The starting design is a 65-residue helical minibinder that sits against the β-strands and neighbouring loops of LppJ, a lipoprotein from Mycobacteriaceae.

Target sequence: MFSGGSAAGLEGPEMTDEQTRAQVVEPAKRIVRSAGLNLIGAAFRFASCTDQIAPPFRGRVGMGFTFPADVDKQAYLEQIVAAMVDDGWIDGPPPGKRPHGRVLHMGGVMAIVAANPDYPDRGYIQILGECRNTGDHTHDSEVIVDELTG

Starting design: MSEEEKILRELKKALKNNIKFLEAAGLPGMVKIYKEAFEKVKDDPEKAEKLLKIINKSQNRLPDA

A model of the two together, with the target as the first chain:
């Protein structure tokens, strides 16, 4: 492969902040639309790929949603998964990852879909991008629920 | 500043950032779990460093339901 970024500990060629954000926010928009999610909230942040707050970083989206009234929650989660598979996601973890919960991936992007154990009528989706951003990011999370629902 | 003080400072920062993310994502229930974990480890630098590493890495996954 001709990716110089891999030699520097990156998972591929370097990405700008804007590309890093788009790598996870754009799939999040598609999931919300295709699965018809009723979002409670959503956030974006850069997440360090190390056990320190240090480069490289990846994009991270978290979004909370409600289950429709009188729905079988496991069946509803499977509907979300089916919508994602129809959109090109592969059911299952990417190679070399050990996430918890129901996992799908598409290219270098991973999604985790789960019920929220603290709120029985809520679910959660997390989307994680590739470790290809070398910026130094210590800033706060960005609220994105309006962007995902607009 | 001592290594112990540096670890505690970084842990508080990591917790603050993660709490803000969870609140913005509509998941305030997880905030309590992180706050309780901090109280258990804040006086033990080795455990505090382990929690810091967990927080920094485990932002890549959600707890199982």
């Amino acid at each position: 492969m001709f990716s110089g970024g891999s030699a520097a500990g990156l998972e591929g060629p370097e990405m700008t902040d804007e590309q890093t954000r788009a790598q996870v926010v754009e799939p999040a928009k598609r999931i919300v639309r295709s699965a018809g999610l009723n979002l409670i909230g959503a956030a974006f942040r850069f997440a360090s790929c190390t056990d320190q707050i240090a480069p490289p970083f990846r994009g991270r989206v978290g979004m909370g949603f409600t289950f429709p009234a009188d729905v079988d929650k496991q069946a509803y989660l499977e509907q979300i998964v089916a919508a994602m598979v129809d959109d090109g996601w592969i059911d299952g973890p990417p190679p070399g990852k050990r996430p918890h919960g129901r996992v799908l991936h598409m290219g270098g992007v991973m999604a985790i879909v789960a019920a929220n154990p603290d709120y029985p009528d809520r679910g959660y989706i997390q989307i994680l991008g590739e470790c290809r951003n070398t910026g130094d990011h210590t800033h706060d999370s960005e609220v994105i629920v309006d962007e995902l629902t607009g | 500043m001592s290594e112990e003080e540096k670890i505690l400072r970084e842990l508080k920062k990591a917790l603050k950032n993660n709490i803000k993310f969870l609140e913005a994502a509509g998941l305030p229930g997880m905030v309590k779990i992180y706050k309780e974990a901090f109280e258990k480890v804040k006086d033990d630098p080795e455990k505090a460093e382990k929690l810091l590493k967990i927080i920094n890495k485990s932002q890549n996954r959600l707890p199982d339901a």

Helix 1 lies across the strands, where binder F21 rests on target A43, F44, R45, R60, V61 and G62. Binder A24 and A25 make backbone hydrogen bonds to target A42 and G64, and binder L27, in the next loop, leans on target Y124. Helix 3 meets target D51, Q52 and R60, and the tail after it reaches target H100 and I112. All the structures and shifts in binding here come from computation, with nothing measured.

The first candidate, N17Q+A24W+L27H+N60H, is predicted to bind more weakly than the start. It alters binder residues that hydrogen-bond to target R45 and A42, along with the leucine against target Y124. No reliable placement emerges for it, so there are no new contacts to explain the loss. The start remains the running best.

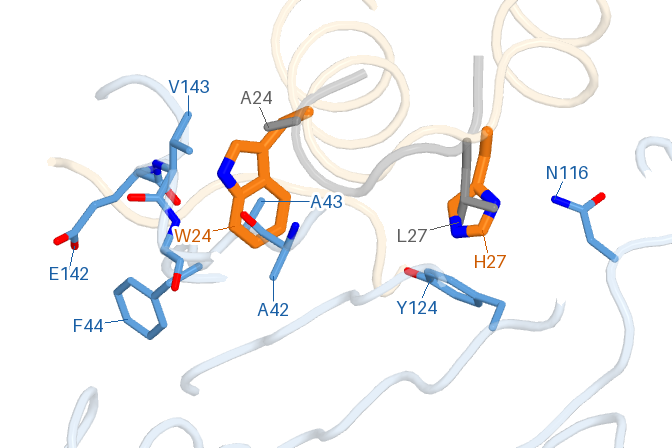
A24W and L27H, laid onto the starting pose near target A42, A43, Y124 and V143, with old side chains gray, new ones orange and target residues blue. Each close-up shows one of several predicted models, with close polar atoms joined by dashes; the text goes by what most predictions agree on, which may be fewer bonds.

With N17S+A25M+Q59M+D64G, the design is predicted to bind far more tightly. The pose shifts, and where binder N17 had a backbone hydrogen bond to target R45, S17 nestles against target H139 and D140 and hydrogen-bonds to D140 and S141. Binder A14 and K20 join it on that loop. Binder M25 trades alanine's backbone bond for a longer reach across target G62, M63, Y124 and Q126. The backbone of binder M59 bonds to target R45 and R60, while position 64 stays marginal. A small hydroxyl at the loop and a flexible nonpolar chain over the strands both make chemical sense, though neither can be credited alone. All four changes carry forward.

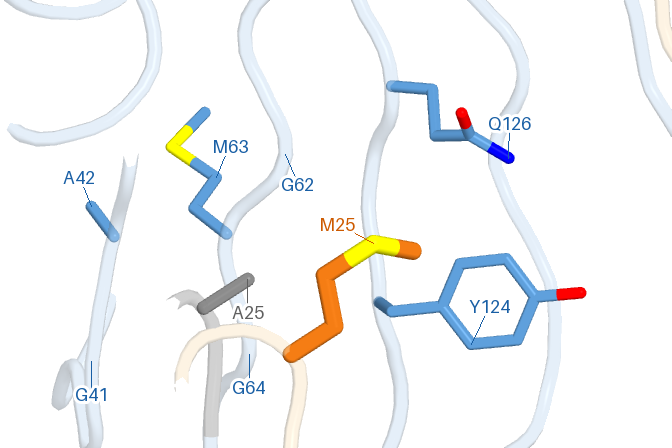
A25M among target G62, M63, G64, Y124 and Q126.

E10L+S17G+N60Y+R61K is predicted to bind more weakly than this new running best. Without the hydroxyl, binder G17 keeps just a backbone bond to target S141. Binder N60 had hydrogen bonds to target R45, R58 and the backbone of S48, T50 and Q52, whereas the tyrosine, in a shifted pose, only grazes target I112 and Q126. Binder K61 lies against target H100 without arginine's salt bridge to target D51, and binder L10 adds little. The lost polar contacts probably matter together.

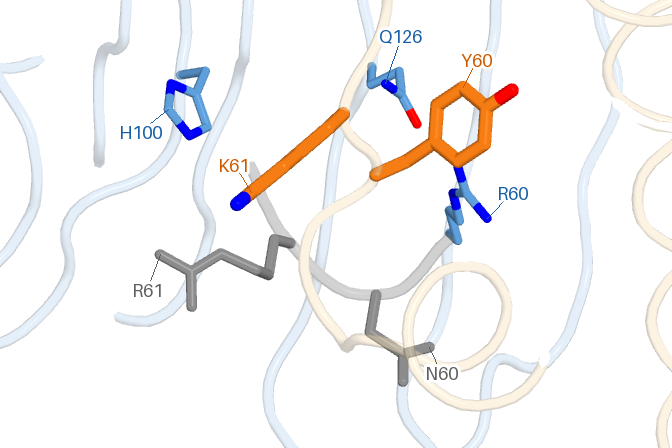
N60Y and R61K near target R60, H100 and Q126, with the old binder laid onto the new pose.

K20Y alone weakens predicted binding. The tyrosine still lies against target S141 and V143, but lacks lysine's hydrogen bond to the S141 backbone. The binder shifts, gaining helix 3 contacts with target D51 to I53 while binder M59 loses its bond to target R45. Covering the same patch is apparently not enough.

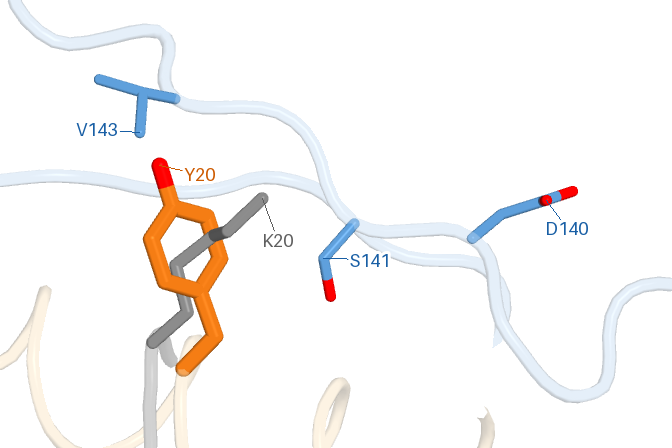
K20Y beside target D140, S141 and V143.

L62P, in the binder's tail, is predicted to bind more tightly. Leucine touched target M110 and L128, and proline keeps L128 while settling against target I112 and Q126. Its compact ring may fit this patch better, and it may also steady the tail by restricting the backbone. Binder R61 loses a backbone bond to target R60, but the change carries forward.

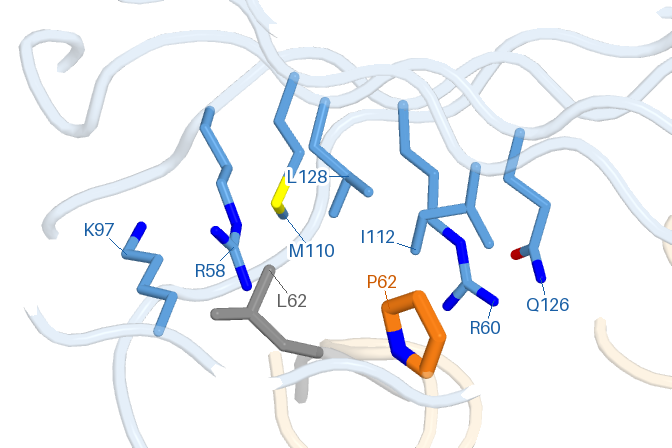
L62P with target M110, I112, Q126 and L128.

Next comes M25V, which is predicted to bind more weakly. At the end of helix 1, valine keeps target G62 and Y124 and adds A42, but falls short of target Q126. Binder A24 also loses its close fit against target A42 and A43. The likely lesson is that this site rewards length as well as nonpolar character.

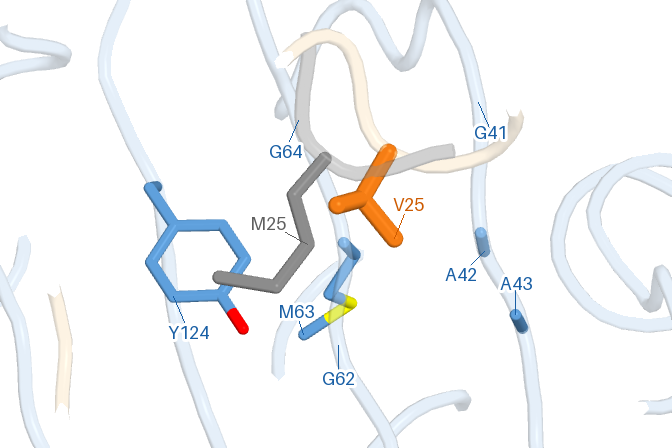
M25V near target A42, G62 and Y124.

Predicted binding is far weaker for N60Q+P62N. Glutamine has the same amide as asparagine, one methylene further out, and of the hydrogen bonds to the target backbone at S48, T50 and Q52 it keeps only the last. Binder N62 merely skims target Q126 and L128, where proline sat snugly. A misplaced amide and a polar group on a largely nonpolar patch could both contribute.

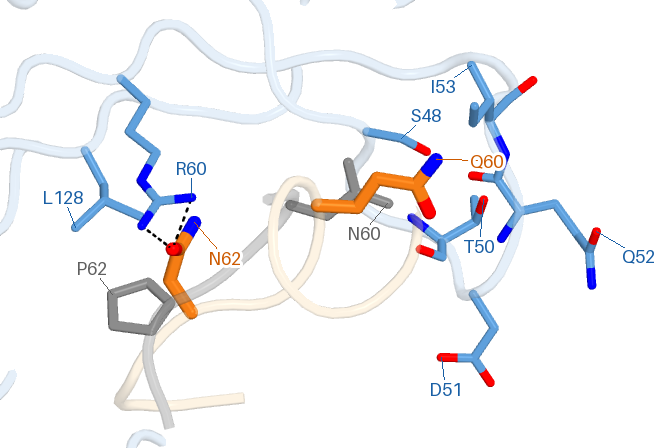
N60Q and P62N with target S48, T50, Q52, R60 and L128.

A24G+M25A is predicted to bind more weakly too. Both smaller residues make backbone hydrogen bonds, to target A42 and G64 respectively. However, the side-chain contacts of binder A24 with target A42 and A43 disappear, as do those of binder M25 with target Y124 and Q126, and the following loop lets go of target N116 and P117. The backbone bonds seem not to repay the lost packing.

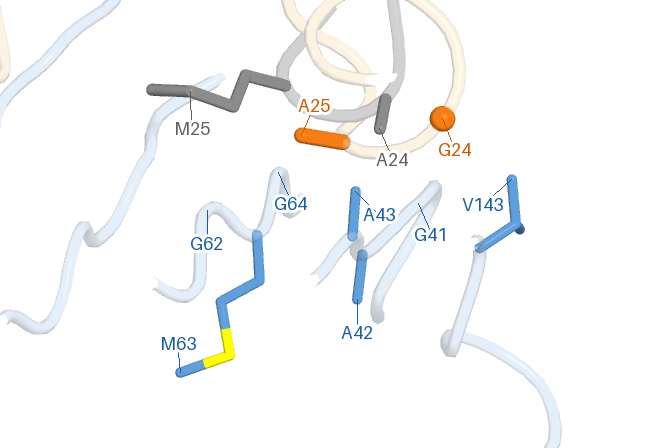
A24G and M25A over target A42, A43, G62 and G64.

A24W by itself is predicted to bind far more weakly. Alanine fits against target A42 and A43, while tryptophan spans target A43 and V143. Further along helix 1, binder S17 and K20 lose hydrogen bonds to target S141. This suggests that the bulky ring keeps the helix from seating against that loop.

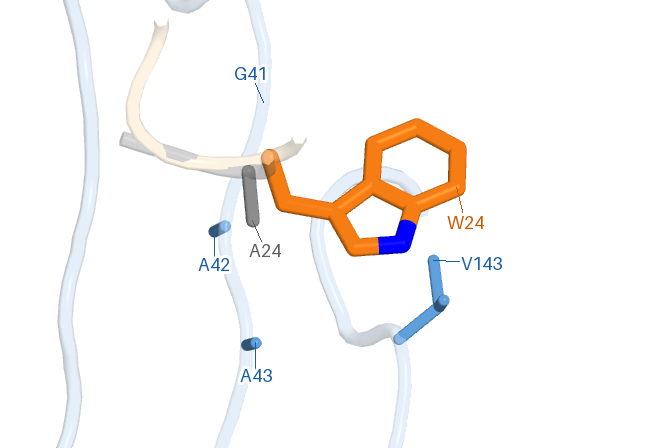
A24W next to target G41, A42, A43 and V143.

For A14L+A65W, the prediction is weaker binding. Binder L14 keeps alanine's contact with target H139 and adds target I53, and binder W65 rests on target K97 and M110, which alanine hardly reached. Meanwhile binder S58 and N60 lose hydrogen bonds to target R60 and Q52, and binder P62 leaves target Q126. The added bulk may cost more in established contacts than it gains in new ones.

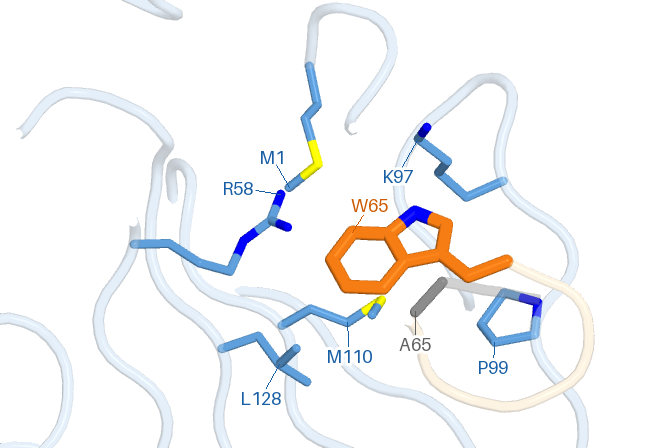
A65W near target R58, K97, P99 and M110.

The candidate K13T+A14L+N60L+R61V is predicted to bind more weakly than the running best. Binder positions 13 and 14 both come off target H139 as the pose moves. Leucine cannot reproduce the side-chain hydrogen bonds of binder N60 and ends up on target Q126, while binder V61 has no lasting partner in place of the salt bridge to target D51. Nonpolar side chains look poorly suited to this polar stretch, although the changes cannot be separated.

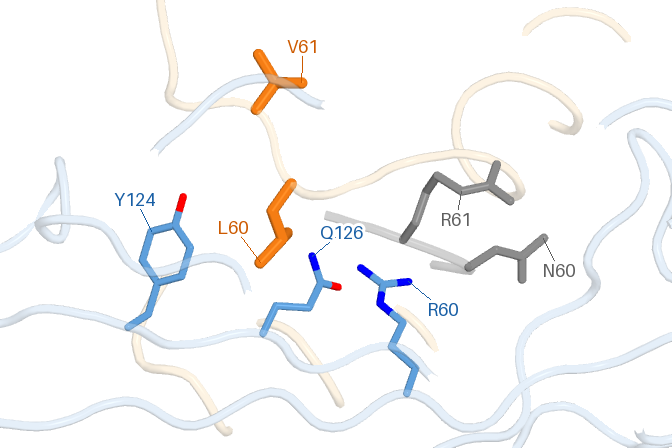
N60L and R61V near target R60, Y124 and Q126, with the old binder overlaid on the new pose.

K20R+F21I brings a large drop in predicted binding. Binder R20 still hydrogen-bonds to target S141 and touches target V143, much as lysine did. Binder I21 contacts target A43 to R45 but misses target R60, V61 and G62, which phenylalanine also covered, and binder A14 and S17 slip off target H139. The missing ring is the more obvious suspect, but arginine may share the blame.

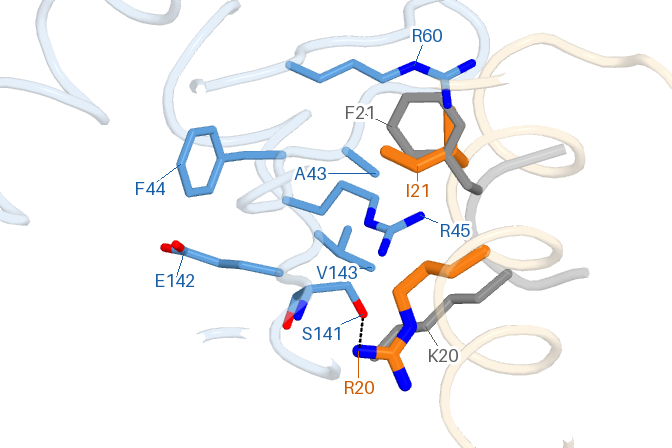
K20R and F21I with target A43, F44, R45, S141 and V143.

A24E+N56L+K57E+R61E is predicted to bind far more weakly. Binder E24 reaches beyond alanine's site to hydrogen-bond with target S141, while binder S17 loses bonds to that same residue. Binder E61 gives up the salt bridge to target D51, and the added negative charge may be unwelcome near that aspartate. Binder L56 spreads from target I53 onto D51 and Q52, and position 57 has no stable contact on either side of this comparison.

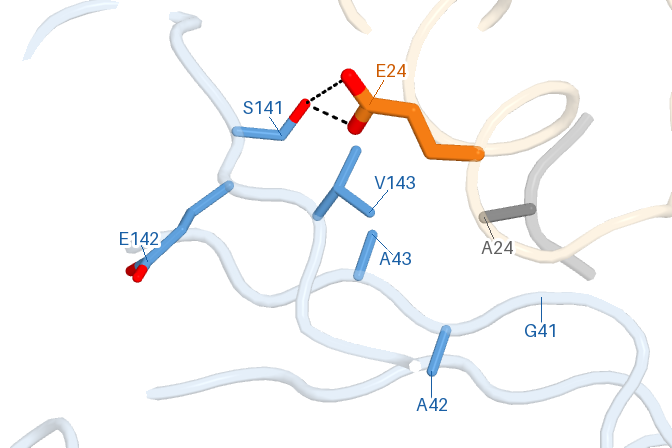
A24E among target A42, A43, S141 and V143.

With F21Q+M25W+M59Q+R61L, predicted binding again falls steeply. The changes replace both large helix 1 residues over the target strands, the methionine against target R45 and the arginine paired with target D51. The variant cannot be placed with confidence, so what the new side chains do is unknown.

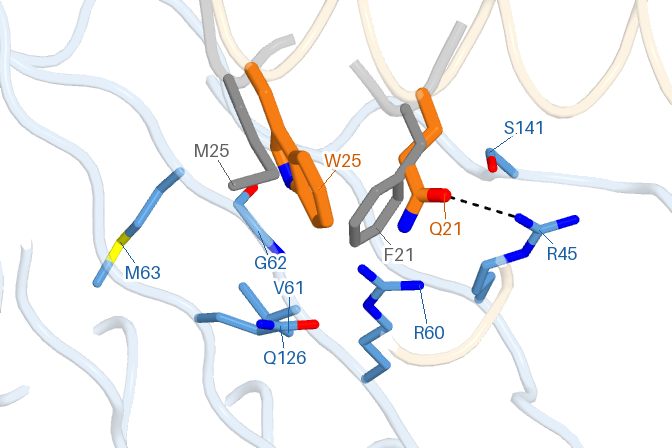
F21Q and M25W with target R45, R60, G62 and Q126.

F21L, a single change, is predicted to bind more weakly. Leucine holds on to target A43, R60 and G62 but loses R45 and V61. Further away, binder N60 loses its bond to target Q52 and binder R61 its salt bridge to target D51. Since both leucine and isoleucine cover only part of the site, the broad, flat ring is probably what suits it.

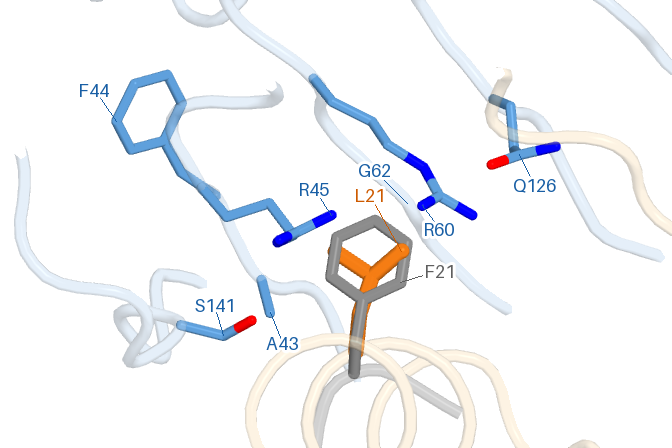
F21L over target A43, F44, R45, R60 and G62.

K13E+P63I is predicted to bind more tightly. Binder E13 only brushes target H139, where lysine lay against it. In the tail, proline's backbone bond to target H100 gives way to an isoleucine that rests on target Q126 and hydrogen-bonds to it through its own backbone, taking over that partner from binder P62. Binder R61 regains its backbone bond to target R60, and binder F21 adds target F44 and S141. Unlike proline, isoleucine has a backbone NH to donate, which could help, but neither change is tested alone. Both carry forward.

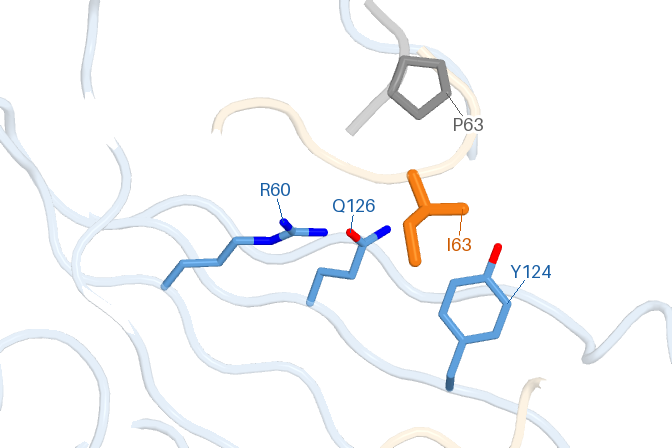
P63I near target R60, Y124 and Q126, with the old binder laid onto the new pose.

R9E+P28E leaves predicted binding about the same. Binder position 9 has no lasting target contact with either side chain. At the start of helix 2, binder E28 swaps proline's contacts with target D118 and Y119 for a salt bridge to target R122, and binder L27 leaves target P117. The trade appears roughly even, and the running best stays as it is.

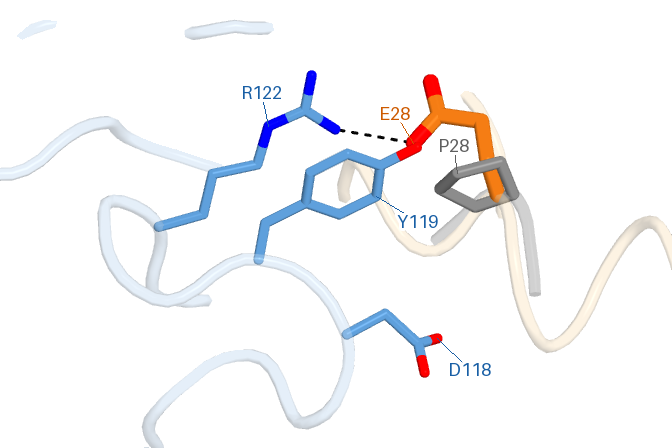
P28E beside target D118, Y119 and R122.

The best design overall is the start plus K13E+N17S+A25M+Q59M+L62P+P63I+D64G. It is predicted to bind far more tightly than the start, and its interface is modelled with confidence.

Final design: MSEEEKILRELKEALKSNIKFLEAMGLPGMVKIYKEAFEKVKDDPEKAEKLLKIINKSMNRPIGA

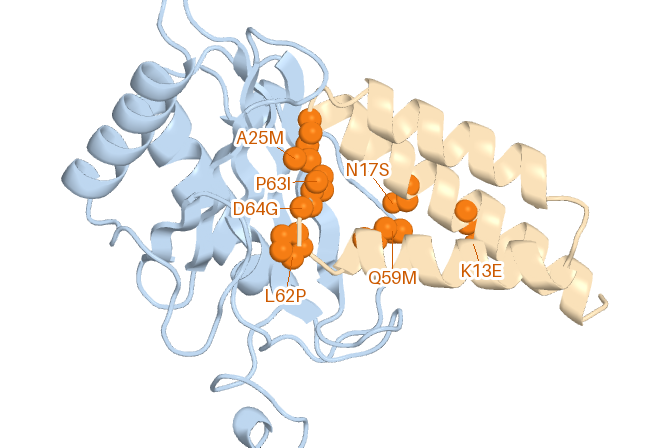
The whole final complex, with the target pale blue, the binder pale orange and the side chains that differ from the start as orange spheres.

For this target, the predictions favor a helix seated closely on the strands. That means an aromatic ring at binder position 21 spanning target A43 to R45 and R60 to G62, a small alanine at 24, and a long, flexible methionine at 25 reaching target Y124 and Q126. Binder S17 and K20 supply hydrogen bonds to the target loop around S141. At the binder's other end, the favored pattern is the backbone of M59 bonded to target R45 and R60, asparagine at 60 for the target backbone from S48 to Q52, and arginine at 61 for target D51. Proline at 62 and isoleucine at 63 then cover target I112, L128 and Q126. Single changes support the choices at binder positions 20, 21, 24, 25 and 62, while the rest are inferred from combinations.

The predictions argue against bulk at binder position 24, smaller side chains at 21 or 25, tyrosine at 20, and combinations that disturb the polar contacts of 17, 60 and 61. When a change makes a new contact, check what it costs elsewhere, because several candidates gain one and are still predicted to bind more weakly.